# Antibody substitutions against a phage ABA sandwich domain-containing protein

The binder, an antibody Fv, covered a surface of the phage ABA sandwich domain-containing protein formed by a pair of strands and neighboring helices. All structures were modeled, so every effect on binding is a prediction rather than a measurement.

Target sequence: MTEQQIIKTLATEVMGWRWIYHVELDLWGWHSPDEFRKGWNPLENIADAWMIVEKFKNGDPILRAKFAVLLPVIIYEIEPKDICKAAMKVVAEHYGN

Starting design: VH: QVQLVQSGAEVKKPGSSVKVSCKASGGSISSLAISWVRQAPGQGLEWMGWILGKYGLKNYAQKFQGRVIITADESSNTAYMELNSLKSEDTAVYYCAKLEHREYGLYVQMEPGLLDIWGQGTMVTVSS VL: DIVLTQTPLSLPVSLGDQASISCRSSQSLLDSNGETFLHWYLQKPGQSPKLLIYKVSNRFSGVPDRFSGSGSGTDFTLKISRVEAEDLGVYFCSQGDLDGTVTFGAGTKLELK

Modelled complex:
């Protein structure tokens, strides 16, 4: 998978976002009912990656547990790519990807 | 109810171009997302691209990028697909189809893969 | 890129038979909102494709109830409970991406024995 394919999968299958065109900004971005966001990159930006963590934290307890055990134990050693890798493994295991 | 009527069959030489038309009735072409799909004889369906004329939005399949030009003309209520540098493997029936989309507020959302209304098809034959 | 694999490629039947056509996706098509953009089209001989089933199991307007769609994740099935002569032709599954791109399966030809 390319990095773009990973980002798309995480945005759609984890975050539940839709890829949408904003007519006034004249650009594509990720949309949820409350927000429009462009340039989301959880592979490189820790704040973006932490949105994935928050999604699992507040979601299905079984998926949350599967996700948590895949992360580094030491909190300051958790990097954006560790979060994305863990999330992708849960997606592949649970959604048949 | 929207209907799509396409131009007639064409015979072309290799290296030339073809421009297939798709005229809408029962709706404005600029407010429709028009997708183009081709089918070589005895083969499956191959997506080429789409246009939503109202916003000038286009998306081309990577295989056709640089060879295909998709346009919409509001005055004639007609969409066009032009394919350049024709080869014998471009011999196919070319379809236009309506791609479902939604507009709300400042947003346009495409309906993934949903082609609900199809034109009758246009046979393009590329031969020496 | 998502690949749709249809089986069988050719399905010989007698009129009145039940028919079952499979479409398998290389990746799950279930999104986190519970939607699956997997559609079925029928192309009768000499005609353009026509939408039969959208979003796995919803019959499009005018489609007889002998057609049913089912499946989830990566595995999807179109069933015809009793094949009629008007059902003969090539069946395609499709899926699309949020940017309006479309992927088709290779097709399954439903034909008389």
């Amino acid at each position: 998978m390319t990095e773009q394919q990973i980002i798309k999968t995480l945005a759609t299958e984890v975050m539940g976002w839709r890829w949408i065109y904003h007519v006034e900004l004249d650009l594509w971005g990720w949309h949820s009912p409350d927000e429009f966001r462009k340039g989301w990159n959880p592979l490189e930006n820790i704040a973006d990656a932490w949105m994935i963590v928050e999604k699992f934290k507040n979601g299905d307890p079984i998926l949350r547990a599967k996700f948590a055990v895949l992360l580094p134990v030491i909190i300051y050693e958790i990097e954006p790519k560790d979060i994305c890798k863990a999330a992708m493994k849960v997606v592949a295991e649970h959604y048949g990807n | 109810q929207v209907q799509l009527v396409q131009s007639g069959a064409e015979v072309k030489k290799p290296g030339s171009s073809v421009k297939v038309s798709c005229k809408a009735s029962g709706g404005s072409i600029s407010s429709l997302a028009i997708s183009w799909v081709r089918q070589a004889p005895g083969q499956g369906l191959e997506w080429m691209g789409w246009i939503l004329g109202k916003y000038g939005l286009k998306n081309y399949a990577q295989k056709f990028q640089g060879r295909v030009i998709i346009t919409a003309d509001e005055s004639s209520n007609t969409a066009y697909m032009e394919l350049n540098s024709l080869k014998s493997e471009d011999t196919a029936v070319y379809y236009c189809a309506k791609l479902e989309h939604r507009e709300y507020g400042l947003y346009v959302q495409m309906e993934p893969g949903l082609l609900d209304i199809w034109g009758q098809g246009t046979m393009v034959t590329v031969s020496s | 890129d998502i690949v749709l694999t249809q089986t069988p490629l050719s399905l010989p039947v007698s009129l009145g038979d039940q028919a079952s056509i499979s479409c398998r996706s290389s990746q799950s098509l279930l999104d986190s909102n519970g939607e699956t953009f997997l559609h079925w089209y029928l192309q009768k001989p000499g005609q353009s494709p026509k939408l039969l089933i959208y979003k796995v199991s919803n019959r499009f307007s005018g489609v007889p109830d002998r057609f049913s769609g089912s499946g989830s994740g990566t595995d999807f099935t179109l069933k015809i409970s009793r094949v009629e002569a008007e059902d003969l032709g090539v069946y395609f599954c499709s899926q699309g991406d949020l940017d309006g791109t479309v992927t088709f399966g290779a097709g399954t030809k439903l034909e008389l024995k």

Numbering runs sequentially along each chain. Binder residues are labeled heavy or light, and unlabeled residues belong to the target. Each trial was built on and compared with the best design so far, called the reference.

## Trial 1

Swapping in light Q27Y + D31H gave a stronger predicted binder, which became the reference. In CDR-L1, light Gln27 had only grazed Asn97, whereas tyrosine packed against Met1 and hydrogen-bonded to Gln5. Light His31 traded the aspartate's salt bridge with Arg18 for a backbone hydrogen bond to Glu13. The new contacts may have outweighed that loss.

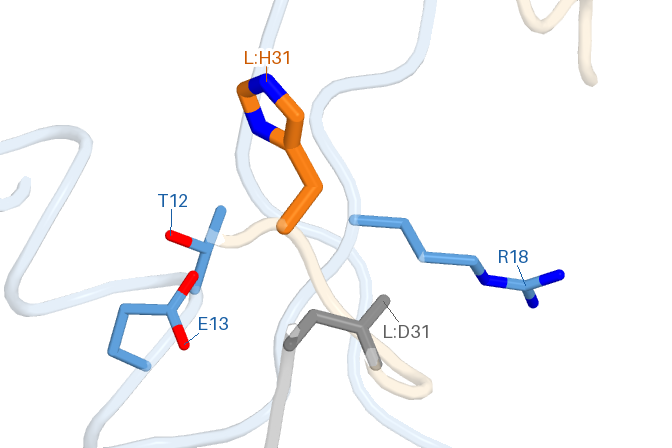
Light D31H near Thr12, Glu13 and Arg18, with the old side chain gray, the new one orange and target residues blue. Here and below, any dashes link polar atoms that lie close in one sampled model; the text follows the consensus of the predictions, so the two can differ.

## Trial 2

The heavy L106N + V108M form was predicted to perform worse than the reference. Both CDR-H3 positions kept their backbone hydrogen bonds to the target strand. Heavy Asn106 lost the leucine's packing on Val23, and heavy Met108 reached Trp28 while heavy Met110 lost it. The polar asparagine or the longer methionine may have fitted less well.

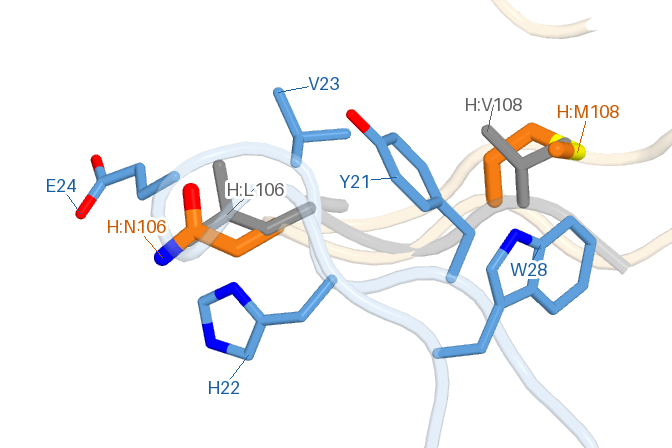
Heavy L106N + V108M beside Tyr21, His22, Val23, Glu24 and Trp28.

## Trial 3

With light L98Y + D99I, predicted binding fell sharply. In CDR-L3, light Leu98 had rested against Trp19 and Trp30, while light Asp99 only brushed Trp19. The variant could not be placed reliably on the target. Tyrosine may have been too bulky beside the tryptophans, though the cause remained unresolved.

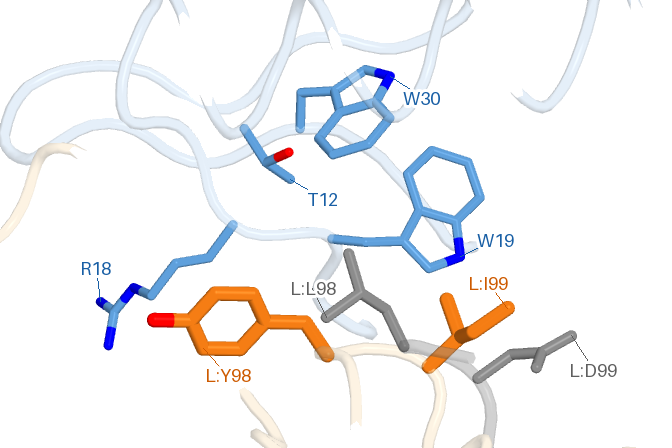
Light L98Y + D99I with Thr12, Arg18, Trp19 and Trp30.

## Trial 4

For heavy Y104Q + Q109A, the computed verdict was essentially no change, and the reference stood. Both original residues had packed against Ile20. Heavy Gln104 made no persistent contact and heavy Ala109 scarcely reached it, suggesting that this packing contributed little.

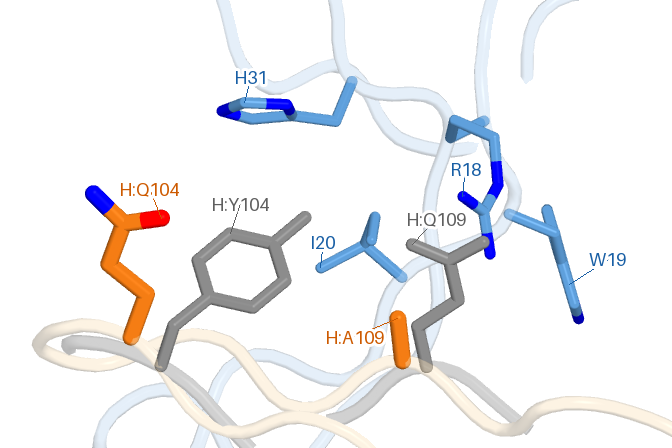
Heavy Y104Q + Q109A near Arg18, Trp19, Ile20 and His31.

## Trial 5

Carrying heavy Y55F + light S32R, the binder was about unchanged in predicted binding and was not retained. In CDR-H2, heavy Phe55 preserved the tyrosine's packing on Tyr21 and Val23, so the hydroxyl appeared dispensable. Light Arg32, like the serine, made only glancing contacts and formed no salt bridge with nearby Glu13.

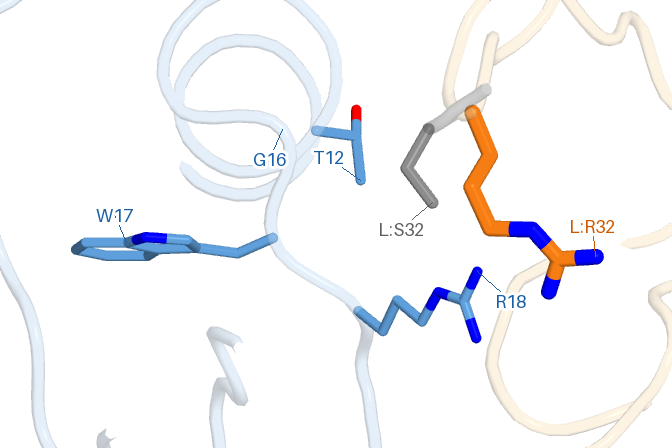
Light S32R near Thr12, Gly16, Trp17 and Arg18.

## Trial 6

Introducing light Y27H + L30H left predicted binding about equal, so the reference remained. Light His27 lost the contacts with Met1 and Gln5. Light His30 kept the leucine's packing on Glu13 and Tyr95 and added a hydrogen bond to Glu13. This bond, with new ones from light His31 and light Ser32, may have offset the loss.

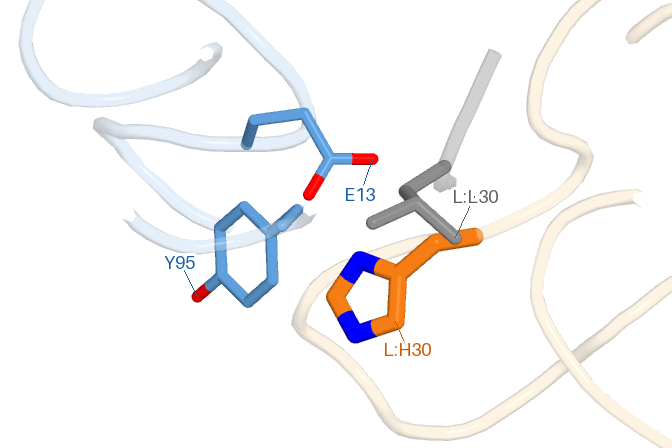
Light L30H beside Glu13 and Tyr95.

## Trial 7

The heavy L106R + light Y27F form was modeled on a par with the reference and was set aside. Heavy Arg106 kept the backbone bond to Val23 but exchanged packing on that residue for a salt bridge with Glu24, plausibly an even trade. Light Phe27 still packed against Met1 but lacked the hydroxyl to bond with Gln5.

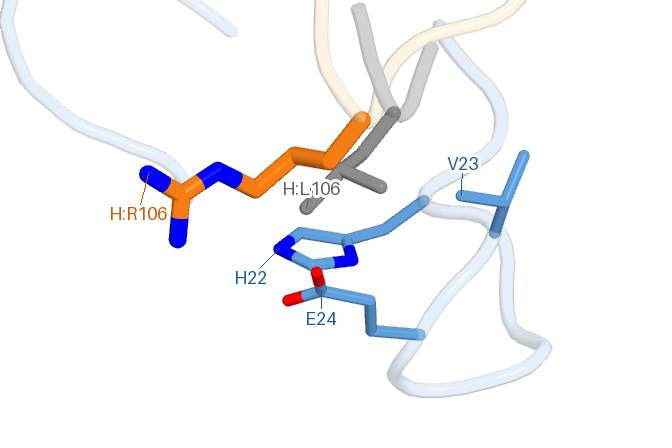
Heavy L106R beside His22, Val23 and Glu24.

## Trial 8

Predicted binding went down with heavy L106D + light Y27R. Heavy Asp106 lost packing on Val23 and placed a negative charge near Glu24, where arginine had been tolerated, suggesting repulsion. Light Arg27 left Met1 and Gln5 for a salt bridge with Glu13. The binder also shifted on the target, which obscured each substitution's role.

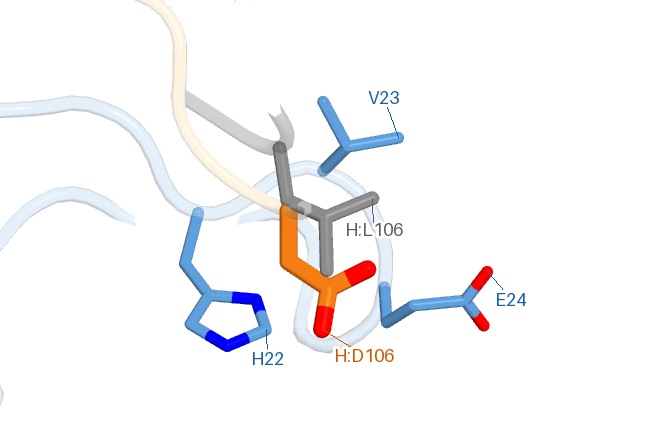
Heavy L106D beside His22, Val23 and Glu24.

## Trial 9

The predicted verdict for heavy Y55L + light S32L was severe impairment. No dependable binding arrangement emerged, so contacts could not explain the result. Heavy position 55 may have needed an aromatic ring against Tyr21 and Val23, or branched leucine may have fitted poorly at light position 32, where flexible arginine had been tolerated.

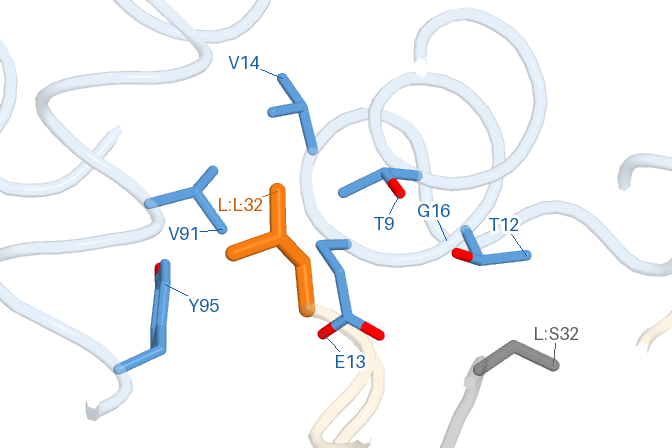
Light S32L, laid onto the earlier design's pose, with Thr9, Thr12, Glu13, Val14, Gly16 and Tyr95.

## Trial 10

Carrying light S32A + N33Y, the binder was greatly improved in predicted binding and became the reference. Light Ala32 packed against Thr12, which the serine had only brushed. Light Asn33 had lacked a stable contact, but tyrosine packed on Thr12 and Arg18, made a backbone hydrogen bond to Glu13 and bonded to the backbone of Trp19. The ring plausibly bridged helix and strand, while light Ser28 and light Leu30 gained contacts with Gln5.

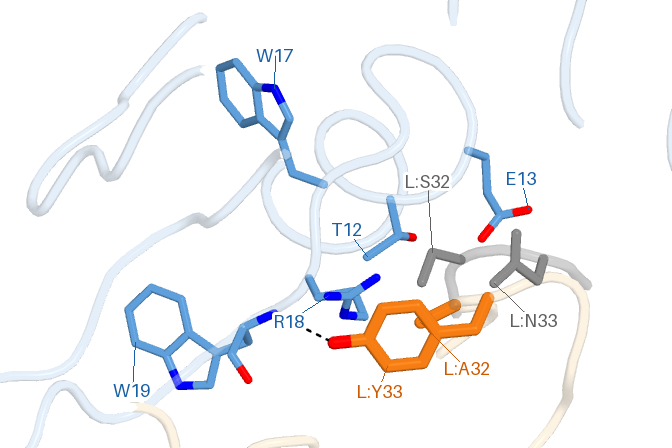
Light S32A + N33Y with Thr12, Glu13, Trp17, Arg18 and Trp19, the old binder laid onto the new pose.

## Trial 11

Swapping in heavy Y104N + light Y27S produced a roughly equal predicted binder, leaving the reference in place. Heavy Asn104 lost the tyrosine's contacts with Arg18 and Ile20, light Ser27 lost packing on Thr2 and Gln5, and heavy Leu106 also lost its packing. The contacts did not explain this tolerance, although both tyrosines had been replaced before without evident cost.

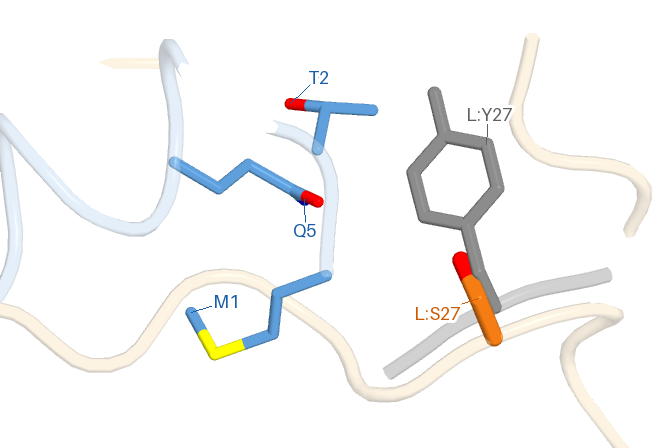
Light Y27S near Met1, Thr2 and Gln5.

## Trial 12

The heavy Y55F + Y107L form was predicted to outperform the reference and replaced it. Heavy Phe55 kept Val23 but lost Tyr21. Heavy Leu107 retained packing on Ile20, His22 and His31 and gave up Phe36. With no contact gained, the benefit lacked a clear explanation. Heavy Y55F had appeared in a neutral pair earlier, hinting that the compact leucine fitted better, but neither substitution was tested alone.

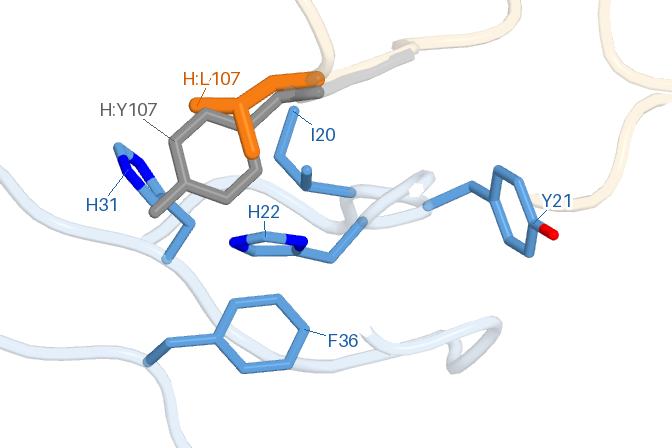
Heavy Y107L among Ile20, Tyr21, His22, His31 and Phe36.

## Trial 13

With heavy V108S + light L30I, computed binding dropped steeply. Heavy Ser108 kept the backbone bond to Tyr21 but lost the valine's packing against it. Light Ile30 held Gln5 but lost the leucine's contact with Lys8. Reduced nonpolar contact at either site could have been responsible.

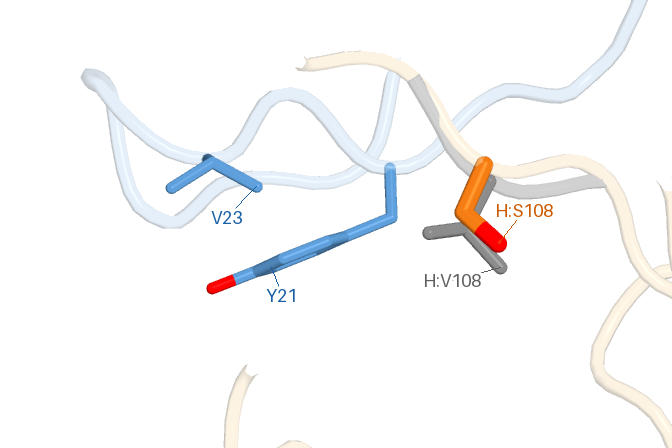
Heavy V108S beside Tyr21 and Val23.

## Trial 14

For light S28A + Y33S, the modeled verdict was a large impairment. Light Ala28 lost the backbone bond to Gln5. Light Ser33 only grazed Glu13, giving up the tyrosine's packing on Thr12 and Arg18 and both hydrogen bonds. Serine was probably too short to span helix and strand, and new backbone bonds nearby apparently did not compensate.

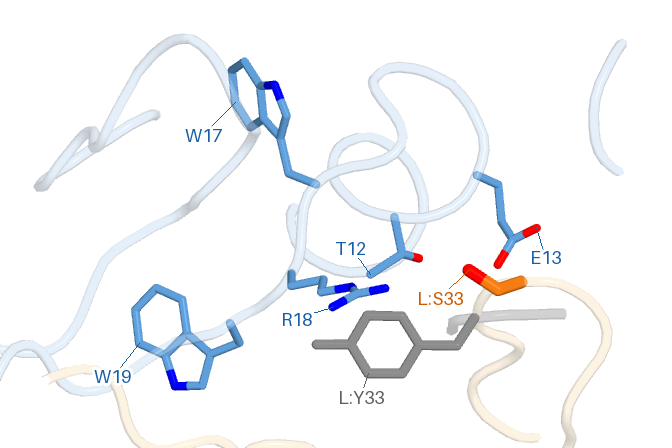
Light Y33S near Thr12, Glu13, Trp17, Arg18 and Trp19.

## Trial 15

Carrying heavy M110V + light Y33N, the binder was markedly impaired in predicted binding. Heavy Val110 lost only a marginal contact with Trp28. Light Asn33 kept the backbone bond to Glu13 and bonded to the backbone of Trp17 instead of Trp19, but no longer packed on Thr12 or Arg18. Together with the previous trial, this suggested that the ring mattered, although its removal was never isolated.

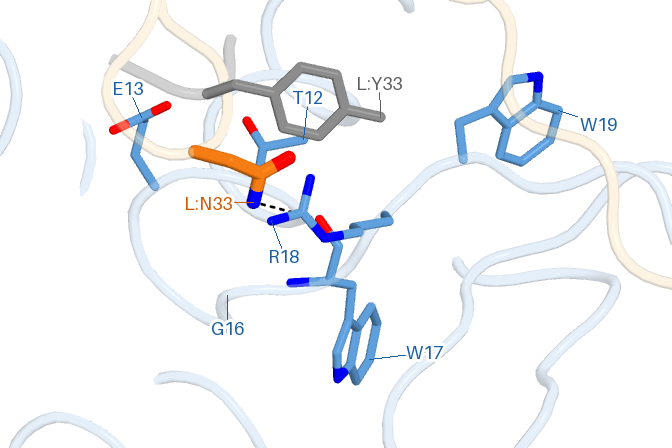
Light Y33N near Thr12, Glu13, Gly16, Trp17, Arg18 and Trp19.

## Trial 16

Swapping in heavy L57D + light L30H gave a much weaker predicted binder. Heavy Leu57 had packed against Tyr21 and Trp28. Aspartate kept Tyr21 and hydrogen-bonded to it, but lost Trp28 and sat near the like-charged Asp26. Light His30 preserved packing on Gln5 and Lys8, making the acid on this aromatic patch the likelier cause.

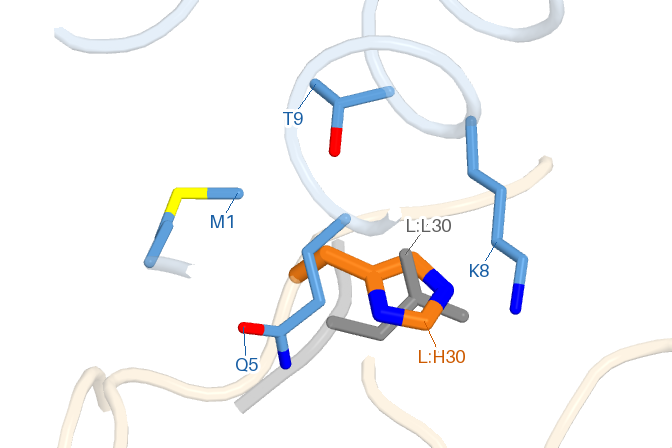
Light L30H near Met1, Gln5, Lys8 and Thr9.

## Final design and target preferences

The best design came from trial 12 and carried heavy Y55F + Y107L and light Q27Y + D31H + S32A + N33Y. It was predicted to bind far better than the starting design, with a confidently modeled interface.

Final design: VH: QVQLVQSGAEVKKPGSSVKVSCKASGGSISSLAISWVRQAPGQGLEWMGWILGKFGLKNYAQKFQGRVIITADESSNTAYMELNSLKSEDTAVYYCAKLEHREYGLLVQMEPGLLDIWGQGTMVTVSS VL: DIVLTQTPLSLPVSLGDQASISCRSSYSLLHAYGETFLHWYLQKPGQSPKLLIYKVSNRFSGVPDRFSGSGSGTDFTLKISRVEAEDLGVYFCSQGDLDGTVTFGAGTKLELK

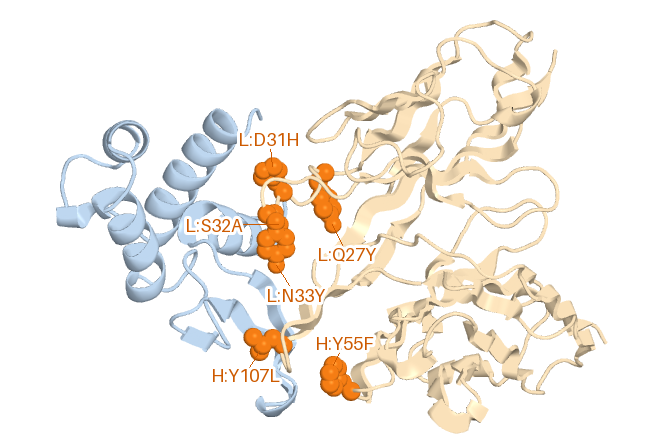
The final complex, with the target pale blue, the binder pale orange and side chains that differ from the start as orange spheres.

Because substitutions were paired, single-position preferences remained inferences. On the heavy chain, the predictions favored backbone pairing of heavy Leu106 and heavy Val108 with Val23 and Tyr21, supported by nonpolar side chains. These included heavy Val108 on Tyr21, heavy Leu107 on Ile20, His22 and His31, heavy Leu57 on Tyr21 and Trp28, and an aromatic ring at heavy position 55 on Val23. Heavy position 106 also accepted arginine.

On the light chain, they favored light Tyr33 across Thr12 and Arg18 with a small neighbor at light position 32, light Leu30 on Gln5 and Lys8, and light Leu98 against Trp19 and Trp30. Heavy position 104 and light position 27 were comparatively permissive.

The predictions argued against acids near Glu24 or Asp26, small polar residues at light position 33 or heavy position 108, and possibly added bulk at light position 98.